Designing an antibody Fv against a phosphopantetheine binding protein

The chemical problem at this site was how to cover exposed hydrophobic side chains that lie among charged ones. The target, a phosphopantetheine binding protein from the Terrabacteria group, presents a largely helical face where leucine, isoleucine and phenylalanine mix with glutamate and arginine. Burying nonpolar surface is generally favorable, whereas stripping water from a charge is costly unless a partner replaces it.

Target sequence: MRDQTVVDVVFEEWRSALGAEHPAEDDDFFAAGGDSQLALQMVSRIERRLDIRFPLEVLFIEGTLGSVLNACEERVSA

Starting Fv: VH: EVKLDETGGGLVQPGRPMKLSCVASGFNMNLGLTNWVRQSPEKGLEWVAQITPADYRSETYYSDSVKGRFTISRDDSKSSVYLQMNNLRAEDMGIYYCTSIQAKIEYWGQGTLVTVSA VL: DVVMTQTPLSLPVSLGDQASISCRSSQSLLYYGTNSVLHWYLQKPGQSPKLLIYKVSNRHSGVPDRFSGSGSGTDFTLKISRVEAEDLGVYFCSQYQEGQQTFGGGTKLEIK

This is the structural model for those sequences.
């Protein structure tokens, strides 16, 4: 079961970065038109709002919304 | 042309320092995860150090084998990353590659040879 | 540390043969709900390693479809359906987690 605070923050920041209206967990940040600068900006805001340190390799290598959500949930629980 | 160029390798005596440089052309290395990876016949490929993007606090990580002896750093104005290697040992000998990971793309340089010999 | 073990260390083949290379990790590579952290590299003689397969089974740009990757958890396989001369070199698997990367020991694909 996903943490609703994490879902709300990550979905909001993902939508803001990409302009996507209905993101799905299989969506890939870079295939959806994101670039490295947008990625870093999005992750910085997520880190600040959730008070976590995000593992950048998740976004730069895996890149899916689901993988970002999973990483954030793990870091909030740590 | 998109590439990474390593420089600074050569022959060094044990216990002495050496500084490697990595310069990117054709892309902005400051937006990516930059690594040093070395290769020797005995140990194969071995990750050495990482620095995170400049816009993301430039955090540094080191393998246990080099921690306390090596320092990774960047100069954002030159699109360059460096590896300061102090107190070099025979086991540090090898080809040192610079790599950069961003936007699901992975760049590798051609490597620079570090030889440690008395 | 995650230890990556490749077999075989040397794989002599004739051109046109099928080749199969195994990579096993000391821990599950199911990272944040996926196996996305397992990659394969090819290092041709005199060159740096180059990415071949990323996230277990995805071919990097320009990689022929005779290369395929599979596996999950701790056991992964790279297959070459019909070896060509340009495929010769050393193959490495790797994983990348928590800001660290580890590599397998390599498998040398060479002519009999």
């Amino acid at each position: 079961m996903r943490d609703q605070t994490v879902v709300d923050v990550v979905f909001e920041e993902w939508r803001s970065a990409l302009g996507a209206e209905h993101p799905a967990e299989d969506d890939d940040f870079f295939a959806a038109g994101g670039d490295s600068q947008l990625a870093l900006q999005m992750v910085s805001r997520i880190e600040r709002r959730l008070d976590i340190r995000f593992p950048l390799e998740v976004l730069f290598i895996e890149g899916t919304l689901g993988s970002v959500l999973n990483a954030c949930e793990e870091r909030v629980s740590a | 042309e998109v590439k990474l160029d390593e420089t600074g390798g050569g022959l060094v005596q044990p216990g002495r320092p050496m500084k490697l440089s990595c310069v990117a052309s054709g892309f902005n290395m400051n937006l990516g995860l930059t690594n040093w990876v070395r290769q020797s016949p005995e140990k194969g490929l071995e990750w050495v150090a990482q620095i995170t993007p400049a816009d993301y606090r430039s955090e540094t990580y080191y393998s246990d084998s080099v921690k306390g002896r090596f320092t990774i750093s960047r100069d954002d104005s030159k699109s360059s990353v460096y590896l300061q290697m102090n107190n070099l040992r025979a086991e540090d000998m090898g080809i040192y590659y610079c790599t950069s990971i961003q936007a699901k793309i992975e760049y590798w340089g051609q490597g620079t040879l570090v030889t440690v010999s008395a | 540390d995650v230890v990556m073990t490749q077999t075989p260390l040397s794989l002599p083949v004739s051109l046109g043969d099928q080749a199969s290379i195994s990579c096993r990790s000391s821990q599950s590579l199911l990272y944040y709900g996926t196996n996305s952290v397992l990659h394969w590299y090819l290092q041709k003689p005199g060159q740096s390693p180059k990415l071949l397969i990323y996230k277990v089974s995805n071919r990097h740009s320009g990689v022929p479809d005779r290369f395929s990757g599979s596996g999950s958890g701790t056991d992964f396989t790279l297959k070459i359906s019909r070896v060509e001369a340009e495929d010769l070199g050393v193959y490495f698997c790797s994983q990348y987690q928590e800001g660290q990367q580890t590599f397998g020991g390599g498998t040398k694909l060479e002519i009999k």

Every complex here was modelled and every outcome predicted, with nothing measured. Numbering runs sequentially along each chain. Binder residues always carry VH or VL, and unprefixed residues are the target's. Each design was built on the best one so far, called the template.

1. Consider VH E59→W + VH A103→L, which was predicted to worsen binding greatly. In CDR-H2, VH E59 had formed a salt bridge with target R53, and tryptophan only rested against that arginine. In CDR-H3, leucine kept alanine's contact with F30 and reached D35 and S36, while neighboring VH Q102 lost its hydrogen bond to S36 and its contact with F60. Either the lost charge pair or crowding of the loop could have contributed. Neither substitution was kept.

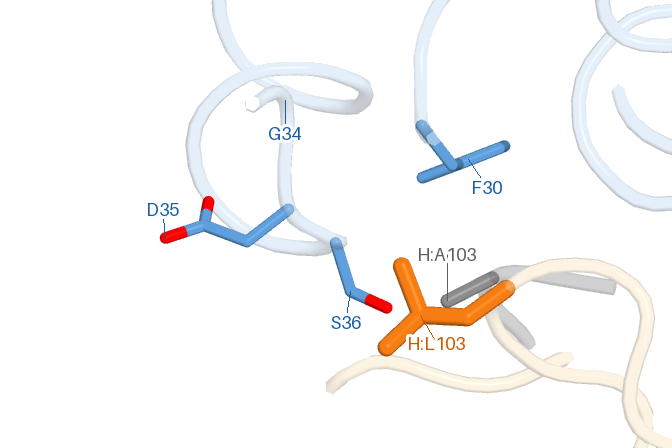
VH A103→L beside F30, D35 and S36, with the old side chain gray, the new one orange and target residues blue. Each close-up shows one of several predicted models, with close polar atoms joined by dashes; the text counts only contacts that most of the models share.

2. The computed outcome of VH I101→F + VL K55→D was a large loss of binding. Phenylalanine in CDR-H3 settled against I61, which isoleucine had only grazed. In CDR-L2, however, lysine had lain against E62, and the shorter aspartate hardly reached it. Placing an acid near that glutamate was a plausible liability, although the two effects could not be separated. The template stayed.

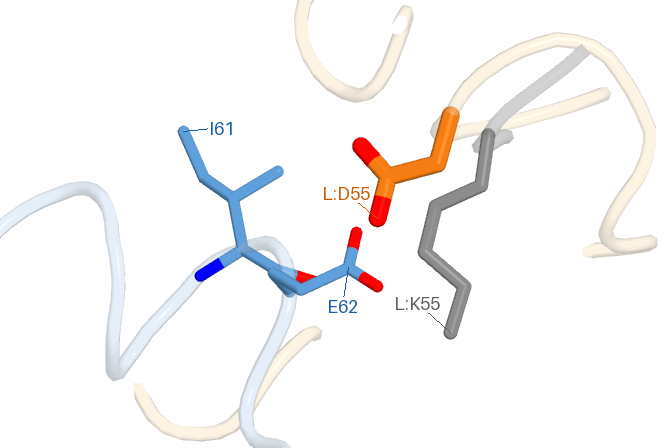
VL K55→D with target I61 and E62.

3. The binder was changed by VH R57→K + VL Y32→R, and what followed for predicted binding was impairment. Lysine preserved the salt bridge to E47. The CDR-L1 tyrosine had spread across P55, V58, N70, A71 and E74, with hydrogen bonds to N70 and R75, whereas arginine touched just E74. VH L31 also slipped off L40, suggesting a disturbance beyond the substituted sites. The pair was dropped.

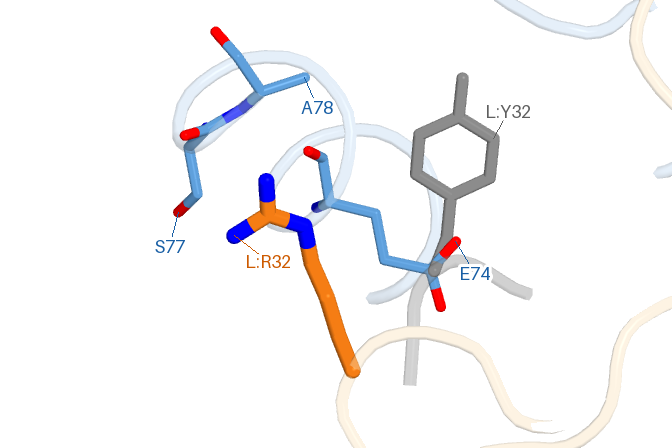
VL Y32→R near target E74, S77 and A78, with the old binder overlaid on the new pose.

4. In comparison to the template, the binder carrying VH L33→R + VH E59→D showed a large loss of predicted affinity and was discarded. The CDR-H1 leucine had sat against L56, E57 and F60, and the glutamate had paired with R53. The new complex could not be modelled reliably, so any explanation is tentative, but a charge would be expensive to bury in leucine's largely nonpolar surroundings.

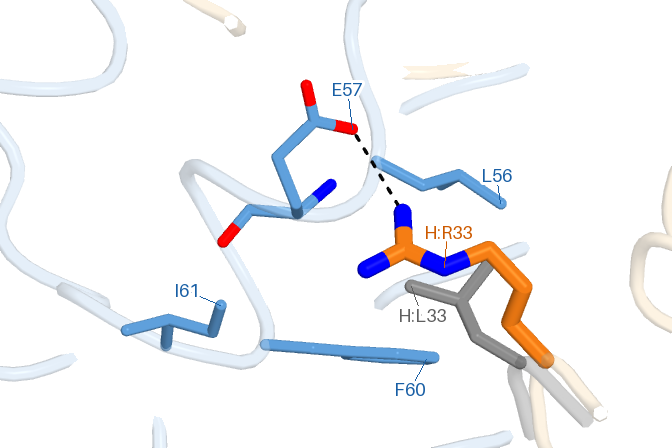
VH L33→R with target L56, E57, F60 and I61.

5. The VH D55→S + VH Y56→H variant showed better predicted binding. In CDR-H2, histidine gave up tyrosine's packing against L40 and V43, but kept the L56 contact and the hydrogen bond to E47, and added another to the backbone of F54. Its compact ring, with two nitrogens, may have suited those polar partners. Serine, like the aspartate before it, only skimmed the target, though removing an acid near an acidic protein might also have helped. Both substitutions entered the template.

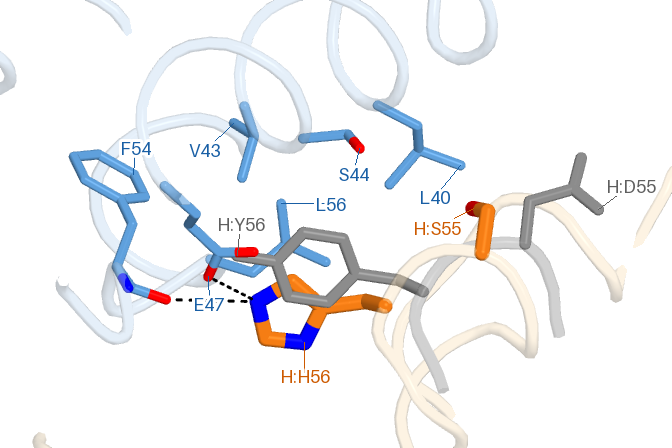
VH D55→S + VH Y56→H among target L40, V43, E47, F54 and L56.

6. Per the model, VH A103→S + VL S36→L probably left recognition of the target intact. The new serine stayed against F30 and formed hydrogen bonds to target S36, but VH Q102 lost its hold on S36 and F60. This looked like an exchange of partners with no net profit. The CDR-L1 leucine found no lasting contact, and the template was unchanged.

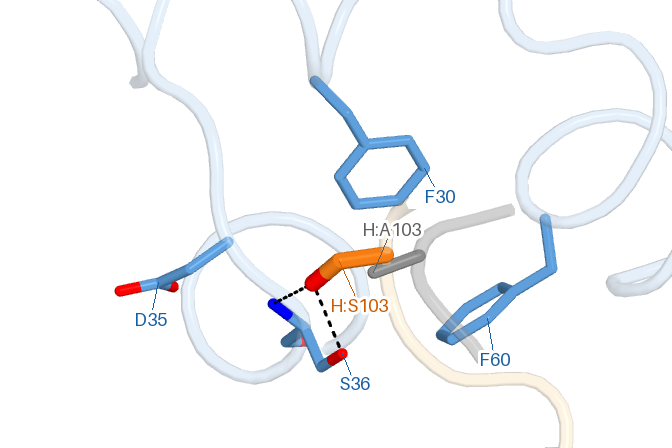
VH A103→S beside target F30, D35, S36 and F60.

7. Consider VH A103→T, which tended to leave predicted binding alone. Threonine also retained F30 and hydrogen-bonded to S36, again as VH Q102 let go of S36 and F60. As a lone substitution, it showed more cleanly that a new hydrogen bond need not pay when an existing one disappears. Alanine stayed.

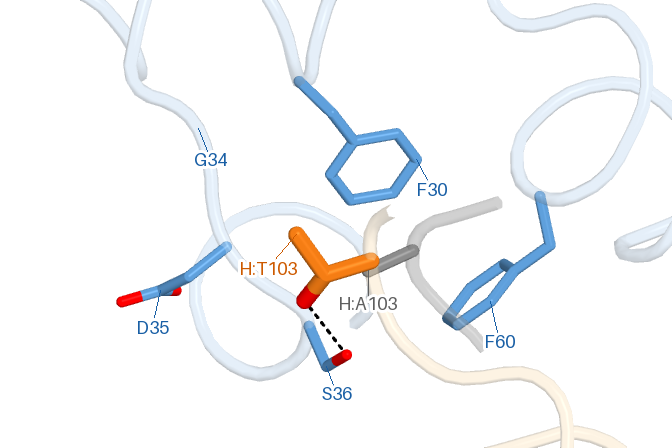
VH A103→T beside target F30, S36 and F60.

8. The outcome of VL V37→Y was a predicted gain in binding. Valine in CDR-L1 had made no consistent contact, whereas tyrosine reached V58, I61 and E62 and hydrogen-bonded to E62. VH K104 also engaged E62, although VL Y31 and VL K55 each lost a hydrogen bond. The larger ring probably covered nonpolar surface that valine could not reach. This design became the template.

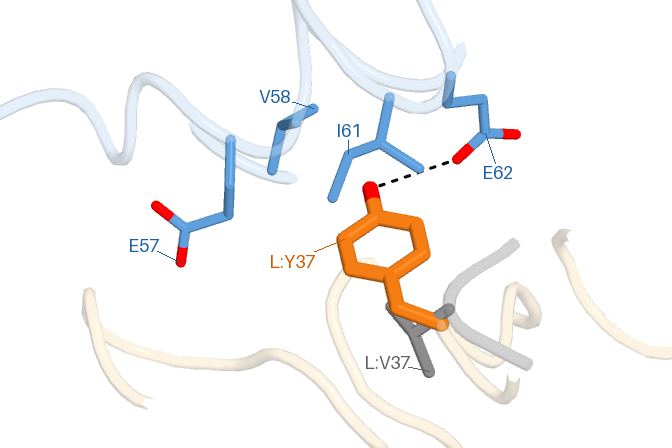
VL V37→Y with target V58, I61 and E62.

9. The binder was changed by VL N35→D + VL E98→R, and severe impairment of modelled binding followed. The CDR-L1 asparagine had hydrogen-bonded to E62, while aspartate turned to N70. In CDR-L3, glutamate had supplied a salt bridge to R75 and a backbone hydrogen bond to E57, and arginine kept neither. Reversing the charge beside R75 was a likely cost, though it was not tested alone. Neither substitution was retained.

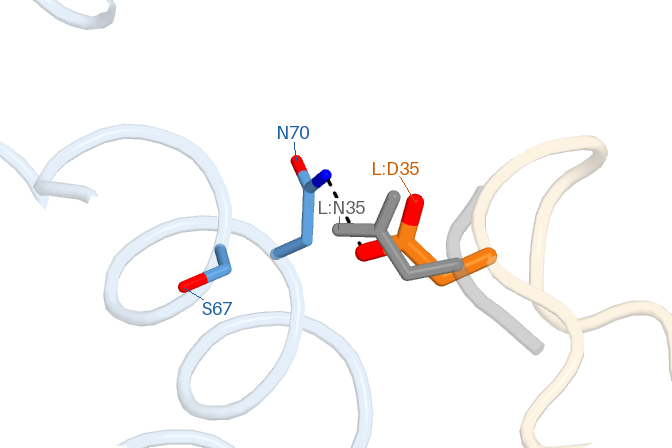
VL N35→D near target S67 and N70, with the old binder overlaid on the new pose.

10. In comparison to the template, the binder carrying VH E59→Y + VL Y32→L showed essentially no change in predicted affinity. Tyrosine lay against R53 in place of the salt bridge, and leucine kept only A71 and E74 from the old ring's broad footprint. VH R57 also lost its bridge to E47. New hydrogen bonds from VH Y61 to R53 and VL Y31 to E57 may have compensated. The template stood, but neither bridge appeared indispensable.

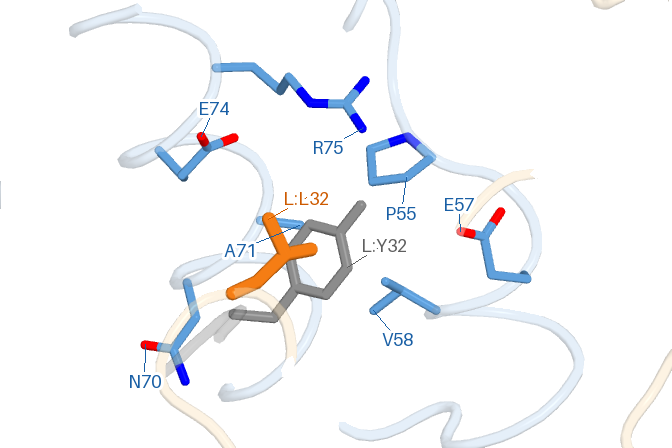
VL Y32→L among target P55, V58, A71, E74 and R75.

11. The VL Y31→A + VL N35→T variant showed about the same computed binding and was not adopted. By then this tyrosine only brushed E74, so alanine had little to lose. Threonine gave up asparagine's hydrogen bond to E62, while VL Y32 gained one to E57. Both CDR-L1 side chains seemed replaceable.

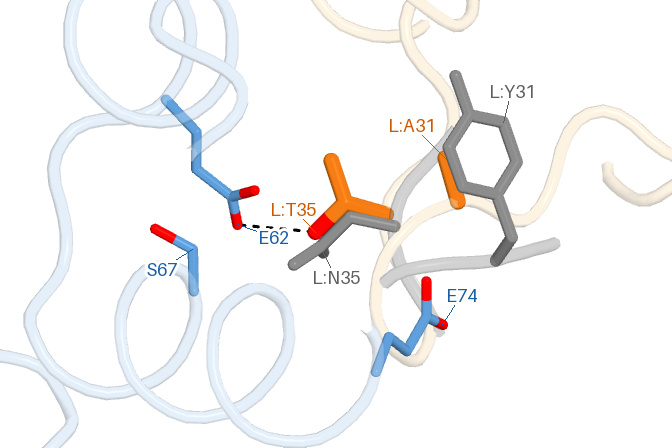
VL Y31→A + VL N35→T with target E62, S67 and E74.

12. Per the model, VH R57→Y + VH I101→H probably impaired recognition of the target. Tyrosine could not reproduce arginine's salt bridge and scarcely met E47. Histidine, like isoleucine, remained at the fringe of F60 and I61. Since design 10 had lost the same bridge without net harm, the contacts did not fully explain this result. The pair was set aside.

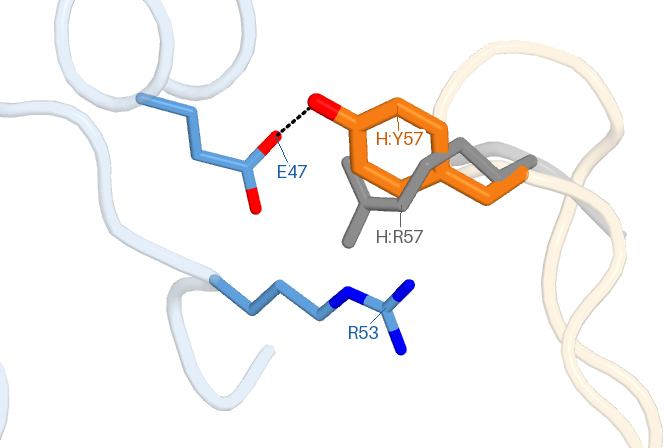
VH R57→Y with target E47 and R53.

13. Consider VH P53→G, which was predicted to weaken binding sharply. The CDR-H2 proline had nestled against L40 and L56, and glycine left only a glancing contact with L40. Neighboring VH T52 and VH S55 took up those leucines, but VH L31 lost L40 and VH Q102 lost F60. Proline probably provided both nonpolar bulk and a restrained loop shape, and it was kept.

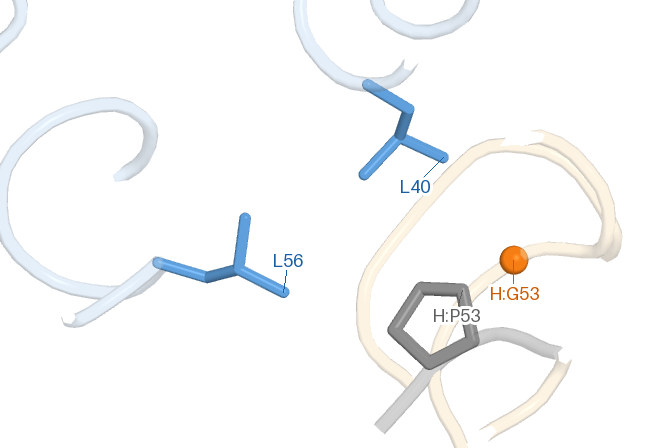
VH P53→G beside target L40 and L56.

14. The outcome of VL Y37→W + VL Y96→R was a gain in predicted binding. Tryptophan covered V58 and I61 without tyrosine's hydrogen bond to E62, and the CDR-L3 arginine lay against I61 as its predecessor had. VH K104 gained contact with I61, and VL Y32 hydrogen-bonded to E57. A broader ring on the nonpolar patch, extra positive charge near an acidic surface, or both could have been responsible. Both were carried forward.

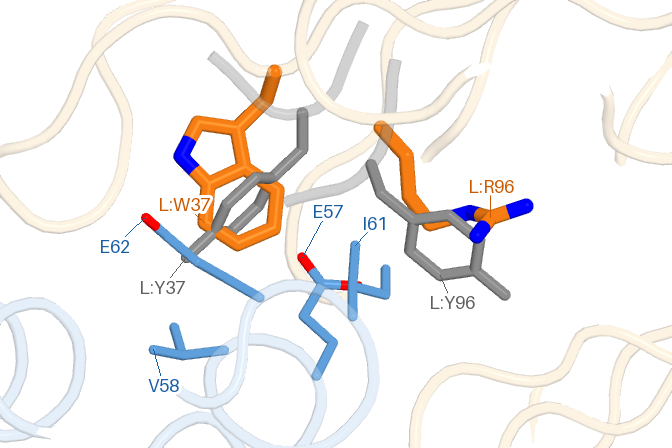
VL Y37→W + VL Y96→R with target E57, V58, I61 and E62.

15. The binder was changed by VH L33→H, and what followed was a steep fall in predicted binding. Histidine retained E57 but lost leucine's contacts with L56 and F60, and VL Y32 came away from E57. Consistent with design 4, this suggested that a polar side chain was poorly suited to that hydrophobic spot. Leucine remained.

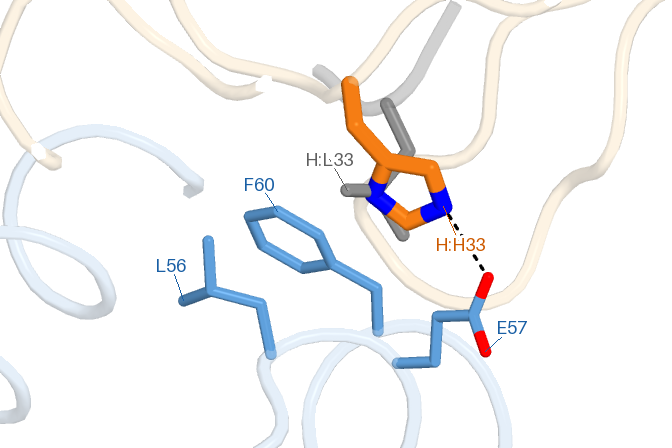
VH L33→H beside target L56, E57 and F60.

16. In comparison to the template, the binder carrying VH G32→S showed no real change in expected affinity. The CDR-H1 glycine had merely grazed F60, and serine made no persistent contact, so little seemed to be at stake. The template kept glycine.

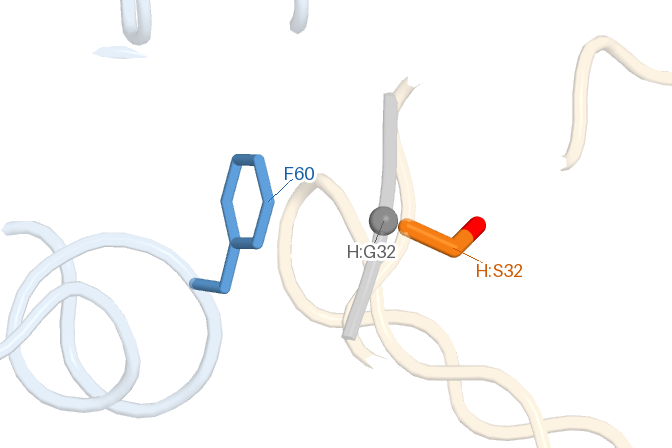
VH G32→S near target F60.

17. The VH L31→V + VL R96→Y variant showed poorer predicted binding and was dropped. The shorter valine in CDR-H1 held S36 and L40 but missed Q37. The restored tyrosine still met I61, yet the contacts of VH K104 with I61 and VL Y32 with E57, both gained in design 14, disappeared. That hinted at an indirect role for VL R96, although valine may have shared the cost.

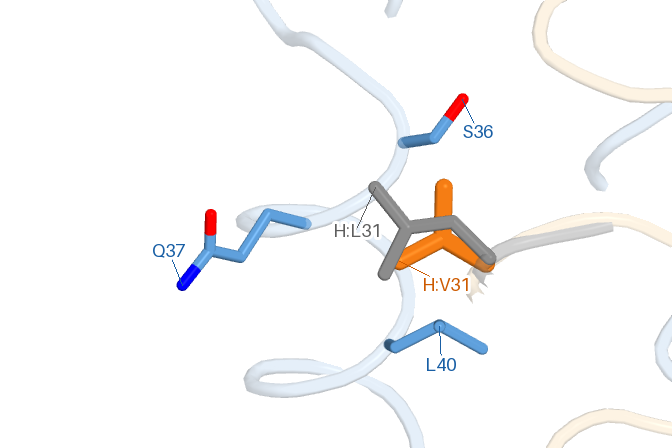
VH L31→V with target S36, Q37 and L40.

18. Per the model, VH H56→Q + VH A103→I probably impaired recognition of the target. Glutamine lost histidine's hydrogen bonds to E47 and the F54 backbone and sat only loosely near L56. Isoleucine touched F30 and S36, while adjacent VH K104 lost packing against D28 and E62. A looser CDR-H2 and a crowded CDR-H3 were both plausible causes. The template was retained.

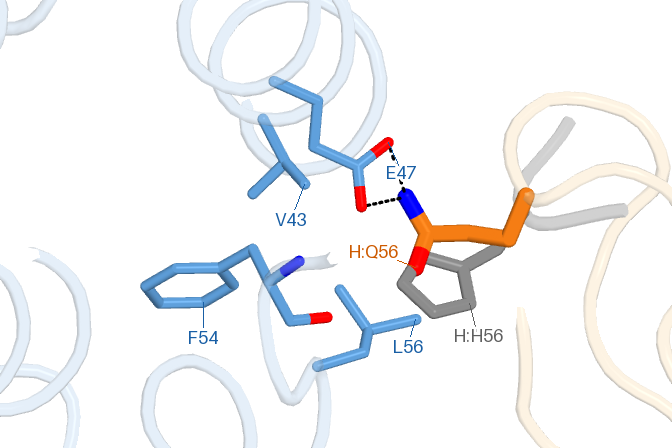
VH H56→Q among target V43, E47, F54 and L56.

The best design overall was design 14, which differed from the start by VH D55→S + VH Y56→H + VL V37→W + VL Y96→R. It was predicted to bind far better than the starting Fv, with a confidently modelled interface.

Final Fv: VH: EVKLDETGGGLVQPGRPMKLSCVASGFNMNLGLTNWVRQSPEKGLEWVAQITPASHRSETYYSDSVKGRFTISRDDSKSSVYLQMNNLRAEDMGIYYCTSIQAKIEYWGQGTLVTVSA VL: DVVMTQTPLSLPVSLGDQASISCRSSQSLLYYGTNSWLHWYLQKPGQSPKLLIYKVSNRHSGVPDRFSGSGSGTDFTLKISRVEAEDLGVYFCSQRQEGQQTFGGGTKLEIK

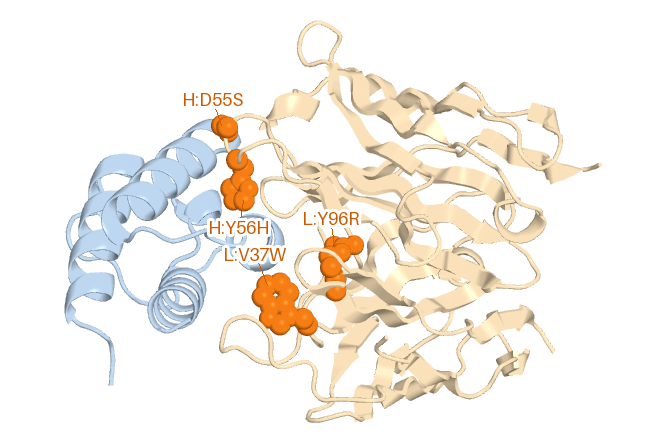
The whole final complex, with the target pale blue, the binder pale orange and side chains that differ from the start as orange spheres.

The predictions favored a nonpolar center, with VH L33 and VH P53 together covering target L40, L56 and F60, and VH L31 alongside. They also favored a large aromatic at VL 37 over V58 and I61. Single substitutions supported the choices at VH 33, VH 53 and VL 37. Histidine at VH 56, linking E47 to the F54 backbone, and arginine at VL 96 were favored too, but only on the evidence of paired substitutions.

Around that center, the preferred model matched charges: VH K104 with D28, VH R57 with E47, VH E59 with R53, VL K55 with E62 and VL E98 with R75. The bridges to E47 and R53 could be traded for other contacts, and VH 32, VL 31 and VL 35 tolerated the small neutral replacements tried.

The predictions argued most clearly against a polar side chain at VH 33 and glycine at VH 53. With less certainty, since each came with another substitution, they also disfavored charge reversal at VL 55 or VL 98, rings at VH 101, and bulky aliphatic side chains at VH 103, where alanine, serine and threonine served about equally well.